# Minibinder interface with an Imm26 family immunity protein

A tryptophan on one strand marked the binding site of this bacterial Imm26 family immunity protein, with tyrosines, prolines and aspartates nearby. Structures and binding changes alike came from a model's prediction of each variant's interface, without measurement.

Target sequence: MDRVNLWGWDKETRTMLRFIKVGDILCFKINESEEKYGYGILIAKLDGWFACRIYDIQHTNPNVVTTKEIMEAKQLGKIFILDVYSTLDNKKHIHKGEWRVLGHYDNFELTPDEIKNVFFEYGPSGMKRKIDLLGNDQEISDKEAERYLPYSPVTGDDAKRWYIKYE

Starting 84-residue binder: MKTKNILTIETEKLRVIILLMPNGFLMVHFSLRPEDDEELYRKVLKLAESGPSYLIRSAGVTALKPAKELDEVVKRVKELVKSV

Backbone model:
């Protein structure tokens, strides 16, 4: 049984956002000036958006990535919150040509480290809180909040500018 | 203790999510791309920054507002969506 299913960049991947789910494998063009593609996975659903892990994988042809590469890849950078509405190619939205769902990782599970150690911060100064990938929420100091990314989704373009850095 | 989704509205250019967060905040998130409609983006920013609020600004527009403002926030969001 193959847990990772890859159908490729060129398949019609248009879907309703209600079908987007944990385990969906994403593909994106790394920058507009080169034919290079990167990969990520949606690892947790948080309210109306998803936490995203980026794989340290690049290819000039998006369709050559293998299930073995996906299963063995190292994480690139920090886990961040992705705004799938503004990022994915969706028939109900006027923009297109950004990130695509390229495959799915069946029965995806967070690692113990992800469950224990990944947090996002929100709240005004003096009233900061953190939330984990399971949705557990607690008060924290302003100083501790500096350690975490905001509990606010980014577009794919901003993720590429701010979070997704290859070597 | 637990986040509650109060409202989700999706259009061609905009998705709005309003959450009731623990400890008395609303989190209002607007998903859109400024290049799709710059005038809409300005209206979203004006709404998000209006009144007493705490703005988190990344690629989308996220505002934290006191929960007591829930009815007004919902009303203004619905008015904004109707204008699109």
């Amino acid at each position: 049984m193959d847990r990772v299913n890859l159908w490729g960049w060129d398949k019609e991947t248009r879907t309703m956002l209600r079908f987007i789910k944990v385990g969906d494998i994403l593909c994106f063009k790394i920058n507009e000036s080169e034919e290079k593609y990167g990969y990520g996975i949606l690892i947790a659903k948080l309210d109306g958006w998803f936490a995203c892990r980026i794989y340290d994988i690049q290819h000039t042809n998006p369709n050559v990535v293998t299930t073995k590469e996906i299963m063995e890849a190292k994480q690139l950078g920090k886990i961040f919150i992705l705004d799938v509405y503004s990022t994915l190619d969706n028939k109900k939205h006027i923009h297109k040509g950004e990130w695509r769902v390229l495959g799915h990782y069946d029965n995806f599970e967070l690692t113990p480290d992800e469950i224990k150690n990944v947090f996002f911060e929100y709240g005004p100064s003096g009233m900061k809180r953190k939330i984990d990938l399971l949705g557990n929420d607690q008060e924290i100091s302003d100083k501790e909040a500096e350690r975490y990314l905001p509990y606010s989704p980014v577009t794919g373009d901003d993720a590429k500018r701010w979070y997704i850095k290859y070597e | 203790m637990k986040t509650k989704n109060i409202l989700t509205i999706e259009t061609e250019k905009l998705r709005v999510i309003i959450l009731l967060m623990p400890n008395g905040f609303l989190m209002v998130h607007f998903s859109l791309r400024p290049e799709d409609d710059e005038e809409l983006y300005r209206k979203v920013l004006k709404l998000a920054e209006s009144g007493p609020s705490y703005l988190i600004r990344s690629a989308g527009v996220t505002a934290l507002k006191p929960a007591k403002e829930l009815d007004e926030v919902v009303k203004r969001v619905k008015e904004l969506v109707k204008s699109v």

Residues belong to the binder unless assigned to the target.

## The strands and their adjoining loops

The first candidate combined Thr3 to Val, Ser31 to Asn, Leu55 to Asn and Arg57 to Thr. Thr3 had touched target Asp47, and Ser31 target Asp83 and Tyr85, while the strand residues Leu55 and Arg57 had no stable partners. The variant was predicted to perform better than the starting design and became the running best. Asn55 hydrogen-bonded to target Ser152, Thr57 to the target Pro153 backbone, and the unchanged Ser58 to target Thr155. Short polar side chains probably suited this target loop, though no replacement was tested alone.

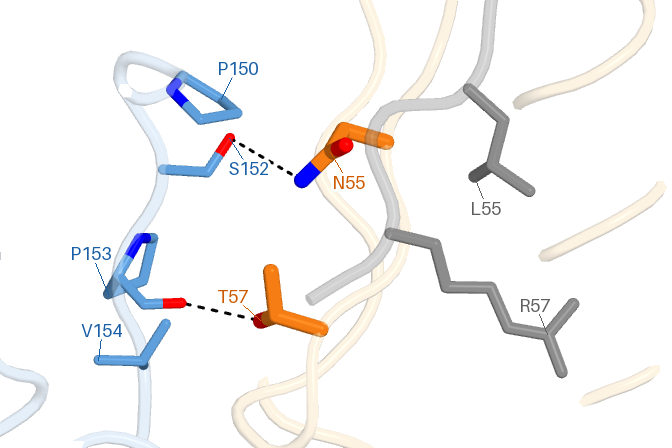
Arg57 to Thr and Leu55 to Asn near target Ser152, Pro153 and Val154, with old side chains gray, new ones orange and target residues blue. Dashes in these pictures mark polar contacts in a single prediction; the discussion ignores those that don't recur across predictions.

Next came Arg15 to Tyr and Pro22 to Ser. Arg15 had rested on target Tyr85, while Pro22 touched target Asp137 and made a backbone hydrogen bond to target Tyr122. The pair appeared to impair predicted binding. Tyr15 added contacts with target Leu17 and Gly48, but Ser22 bonded only to target Asp137. Losing proline's rigidity and backbone bond may have outweighed the gains.

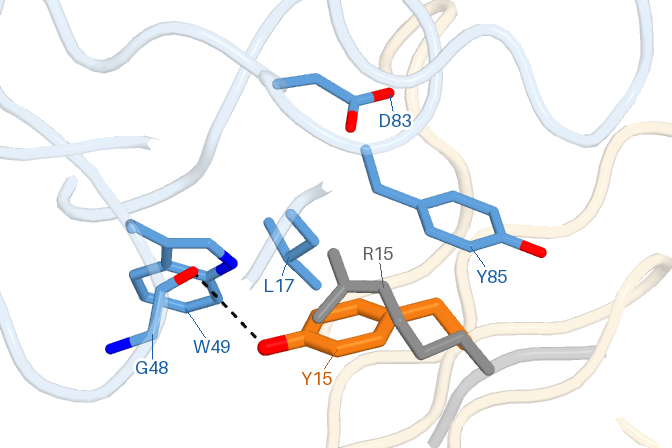
Arg15 to Tyr beside target Leu17, Gly48 and Tyr85.

Met21 to Tyr was paired with Ser58 to Leu. Met21 had packed against target Tyr122 and Tyr151, and Ser58 had hydrogen-bonded to target Thr155 and Asp158. Modelled binding fell far below the running best. The variant could not be placed reliably, so crowding at 21 and loss of the hydroxyl at 58 remained conjectures.

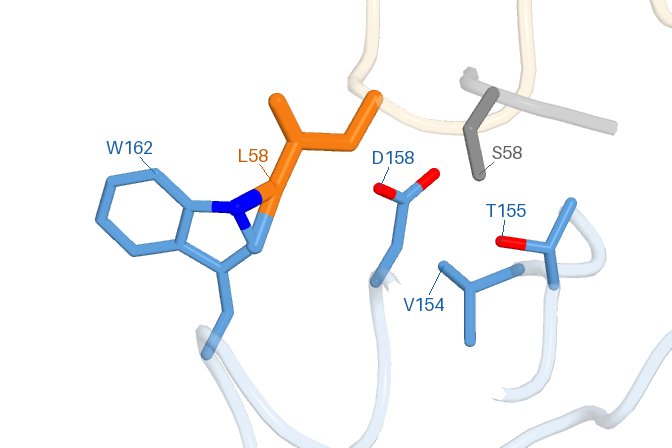
Ser58 to Leu near target Thr155 and Asp158.

Val3 to Tyr and Ser58 to Tyr enlarged residues facing target Asp47 and target Thr155 and Asp158, respectively. Following these replacements, predicted binding was reduced. Tyr3 reached target Leu46 and Ile131, and Tyr58 bonded to target Arg161. However, serine's side-chain bonds disappeared and Leu19 left target Trp49, suggesting that the rings disturbed the fit.

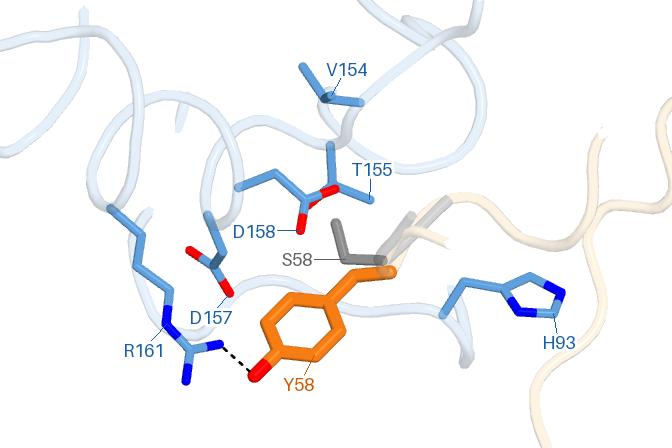
Ser58 to Tyr among target Thr155, Asp158 and Arg161.

Another candidate carried Glu12 to Asn and Ser58 to Ala. Glu12 had only grazed target Lys92 and Ile94, whereas Ser58 held its polar network. The variant was predicted to perform worse than the running best. Asn12 stayed marginal, and Ala58 kept only the backbone bond to target Asp158. Taken with the leucine and tyrosine variants, this suggested that position 58 needed a hydroxyl close to the backbone.

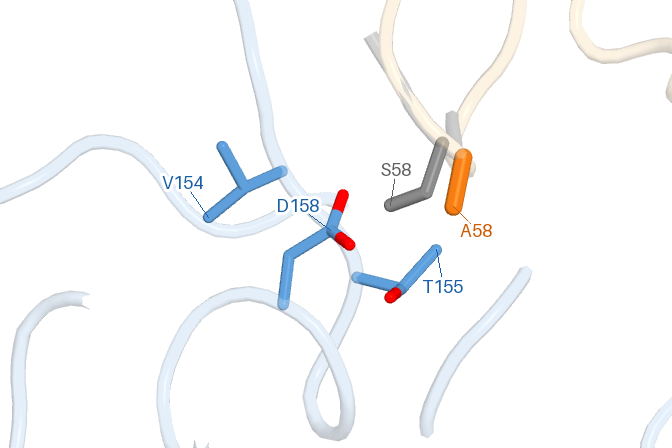
Ser58 to Ala beside target Val154, Thr155 and Asp158.

## The rim and the target's proline loops

Asn23 to Gly and Asp36 to Glu altered two loops. Asn23 had leaned on target Arg129, and Asp36 had no lasting contact. The pair appeared to improve predicted binding and was carried forward as the running best. Gly23 scarcely met the target, while Glu36 formed a salt bridge with target Lys92. Glutamate's extra methylene plausibly brought its charge within reach, though glycine may also have eased its loop.

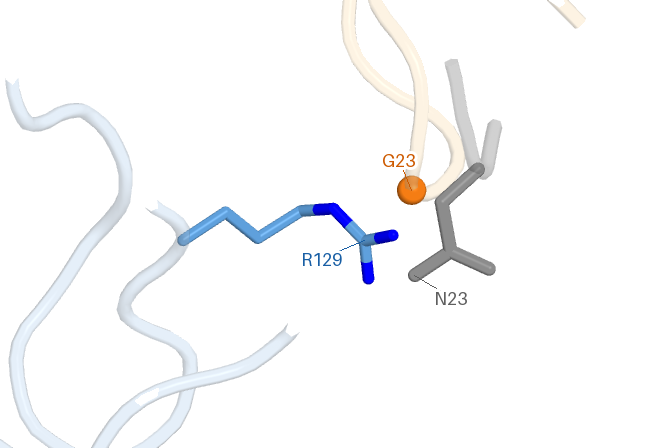
Asn23 to Gly near target Arg129.

Phe25 to Leu came with Ser53 to Tyr. Both old residues had touched target Pro124, and Phe25 also covered target Met127. The variant's computed binding greatly underperformed the running best. Leu25 met only target Tyr122, while Tyr53 found no new partner. The phenyl ring probably covered the nonpolar proline and methionine better, although bulk at 53 could also have hurt.

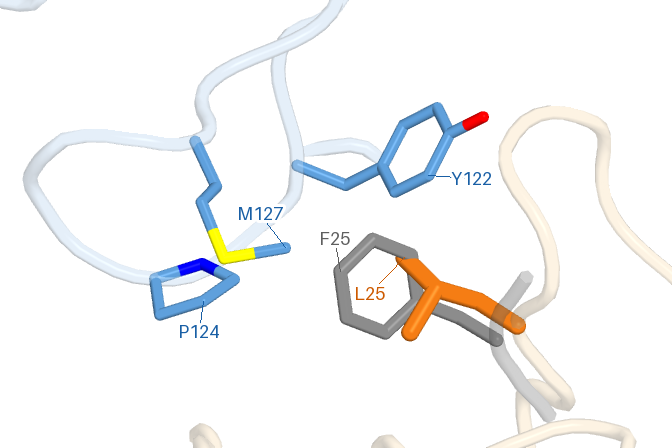
Phe25 to Leu beside target Tyr122, Pro124 and Met127.

The following candidate combined Arg15 to Ser, Met21 to Leu, Pro52 to Trp and Ala59 to Val. In that order, the old residues had touched the target at Leu17 and Tyr85; Tyr122 and Tyr151; Pro124; and Asp83, Pro153 and Val154. Predicted binding was sharply reduced. Ser15 and Trp52 had no stable contacts, Leu21 kept only target Tyr122, and Val59 only target Asp83. Packing lost across the face likely accounted for the drop.

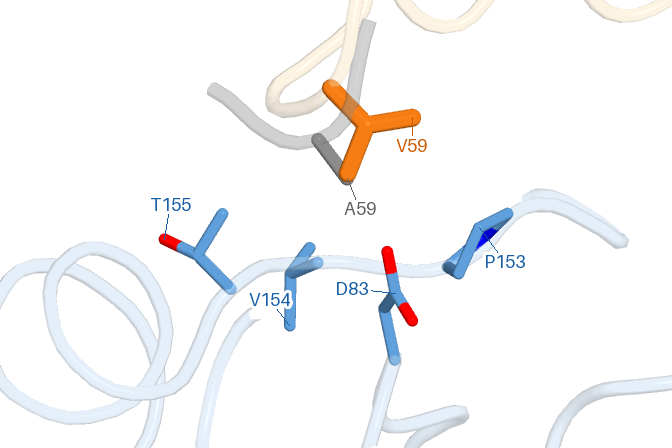
Ala59 to Val near target Asp83, Pro153 and Val154.

## Around target Trp49 and Asp83

Ile17 to Met, Gly23 to Asn, Asn31 to Ser and Ala59 to Asn came together. Ile17 had touched target Gly48, and Gly23 very little. Asn31 had bonded to target Asp83 and Lys92, and Ala59 had nestled against target Asp83, Pro153 and Val154. The variant was predicted to perform far worse than the running best. Met17 gained target Trp49 and Asn23 regained target Arg129, but Ser31 lost its bonds. Asn59 bonded to target Asp83 yet left target Pro153 and Val154. The losses at 31 and 59 may have dominated.

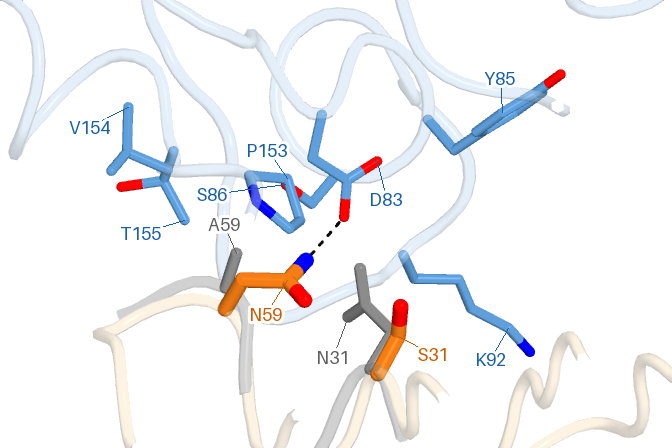
Ala59 to Asn and Asn31 to Ser around target Asp83, Lys92 and Pro153.

Lys2 to Ser, Leu14 to His, Leu19 to Asn and Asn31 to His followed. Lys2 had engaged target Leu134 and Gly135, Leu14 nothing consistently, Leu19 target Asp47 and Trp49, and Asn31 target Asp83, Tyr85 and Lys92. The set appeared to impair predicted binding severely. Ser2 and Asn19 made only glancing contacts, His14 stayed free, and His31 kept just target Asp83. Putting a polar amide where leucine had packed on tryptophan was one likely cost.

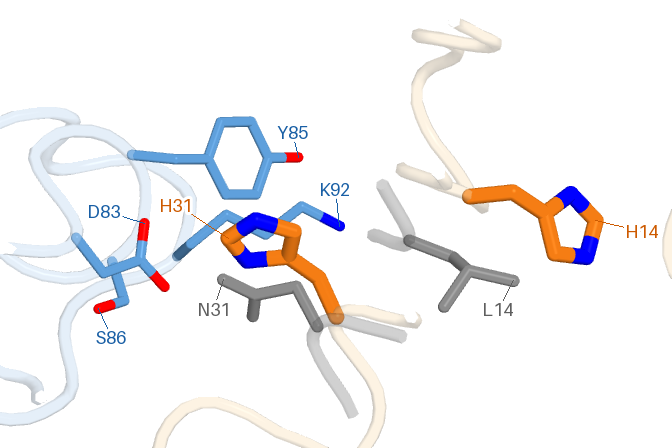
Asn31 to His and Leu14 to His, with target Asp83, Tyr85 and Lys92.

The next candidate joined Val3 to Ala, Glu12 to Met, Leu19 to Ala and Glu36 to Lys. Val3 and Leu19 had packed on target Asp47, with Leu19 also on target Trp49. Glu12 had brushed target Lys91, and Glu36 had paired with target Lys92. Modelled binding greatly underperformed the running best. Ala3 made only faint contacts, Ala19 missed the tryptophan, and Met12 and Lys36 had no steady partners. Thinner packing and the reversed charge probably both mattered.

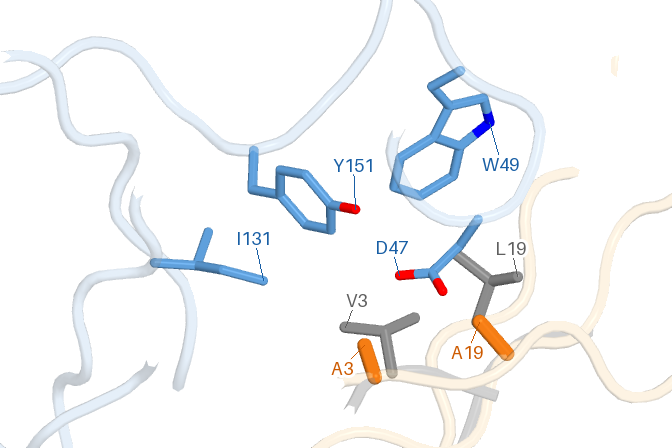
Val3 to Ala and Leu19 to Ala near target Asp47 and Trp49.

## The target's tyrosines and their surroundings

Arg15 to Met and Pro22 to Leu replaced the residue lying on target Leu17 and Tyr85 and the one bonded to target Tyr122. Following these replacements, predicted binding was greatly reduced. No dependable binding arrangement emerged, so contacts could not explain the result.

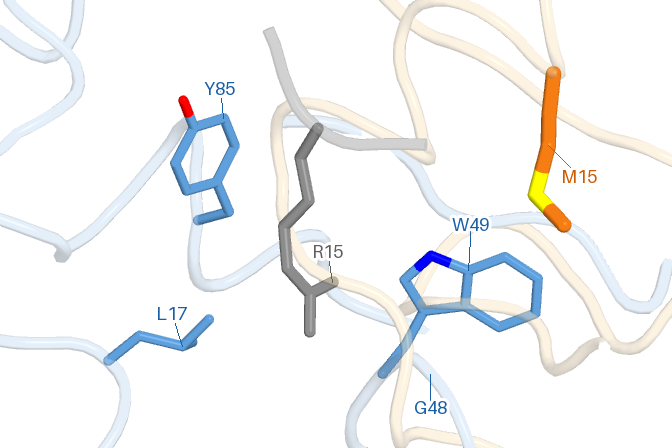
Arg15 to Met, laid onto the earlier design's pose, near target Leu17 and Tyr85.

Met21 to Phe and Glu36 to Asp changed the contact with target Tyr122 and Tyr151 and the partner of target Lys92. The variant was predicted to perform worse than the running best. Phe21 kept both tyrosines and added target Ile131, but Met27 lost target Tyr122 and Asp36 made no salt bridge. Aspartate again seemed too short, and the rigid ring may have displaced its neighbours.

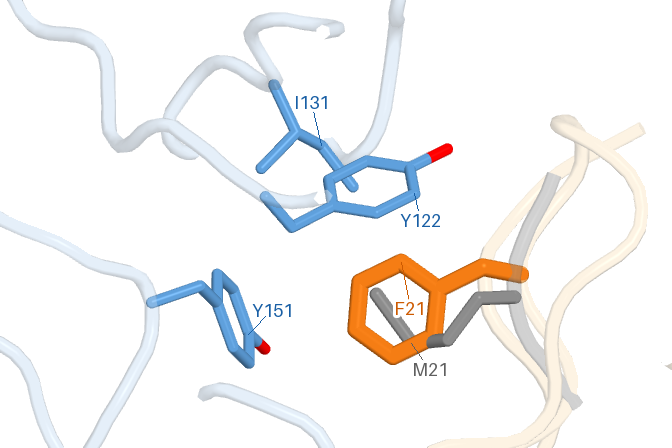
Met21 to Phe among target Tyr122, Ile131 and Tyr151.

Asn31 to Tyr accompanied Pro52 to Tyr. Asn31 had bonded to target Asp83 and Lys92, and Pro52 had rested on target Pro124. The pair appeared to impair predicted binding. Tyr31 packed on target Asp83 and Tyr85 without hydrogen bonds, and Tyr52 added target Met127. Extra packing apparently did not repay the lost bonds to charged partners.

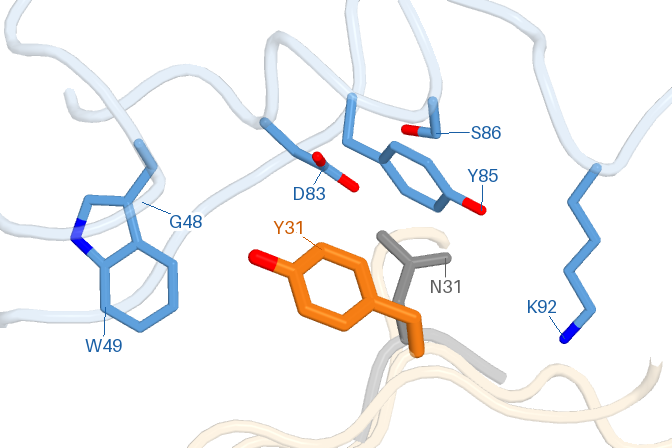
Asn31 to Tyr beside target Asp83, Tyr85 and Lys92.

Glu10 to Tyr was combined with Ala59 to Ser. Glu10 had touched target Tyr85, and Ala59 target Asp83, Pro153 and Val154. The variant's computed binding paralleled the running best, which was retained. Tyr10 moved to target Leu17, while Ser59 kept alanine's contacts and bonded to target Asp83. Unlike valine or asparagine, serine seemed small enough to fit.

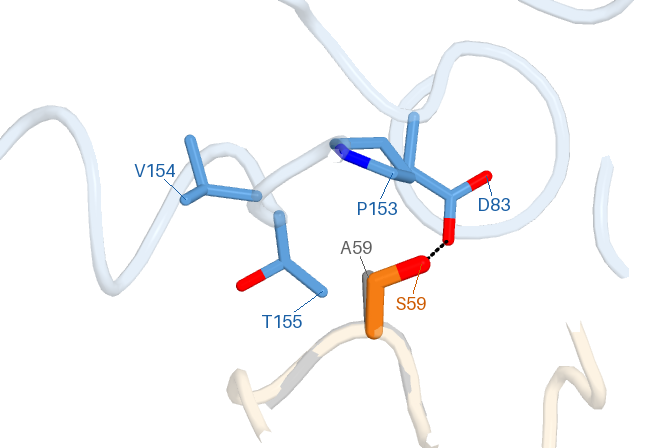
Ala59 to Ser near target Asp83, Pro153 and Val154.

## Interface requirements

The best design overall carried Val3, Gly23, Asn31, Glu36, Asn55 and Thr57. Its modelled interface was confident and was predicted to bind better than the start.

Final sequence: MKVKNILTIETEKLRVIILLMPGGFLMVHFNLRPEEDEELYRKVLKLAESGPSYNITSAGVTALKPAKELDEVVKRVKELVKSV

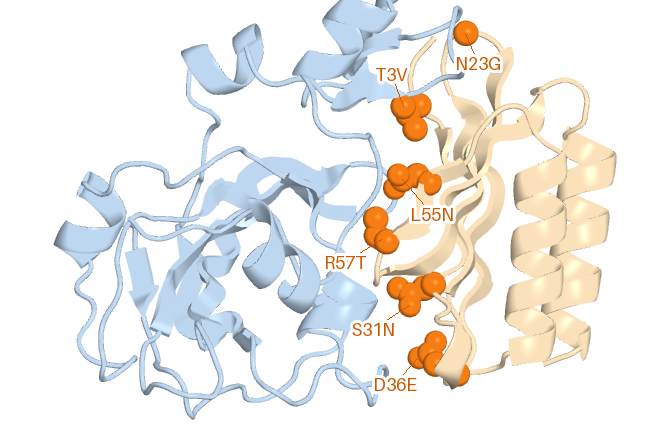
The whole final complex, target pale blue and binder pale orange, with side chains differing from the start as orange spheres.

Because replacements came in groups, individual preferences remained inferences. The predictions favored a nonpolar centre: Leu19 on target Trp49, flexible Met21 and Met27 against target Tyr122 and Tyr151, and aromatic Phe25 over target Pro124 and Met127. Around it, they favored short hydrogen-bonding side chains at 55, 57 and 58 along target Ser152 to Asp158, alanine or serine at 59, and Asn31 between target Asp83 and Lys92. Glu36 supplied an acid long enough to reach that lysine, and Arg15 and Pro22 seemed worth keeping. The predictions disfavored shrinking the central side chains, shortening or reversing the charge at 36, and placing rings at 21, 31, 52 or 58, even where these reached additional target residues.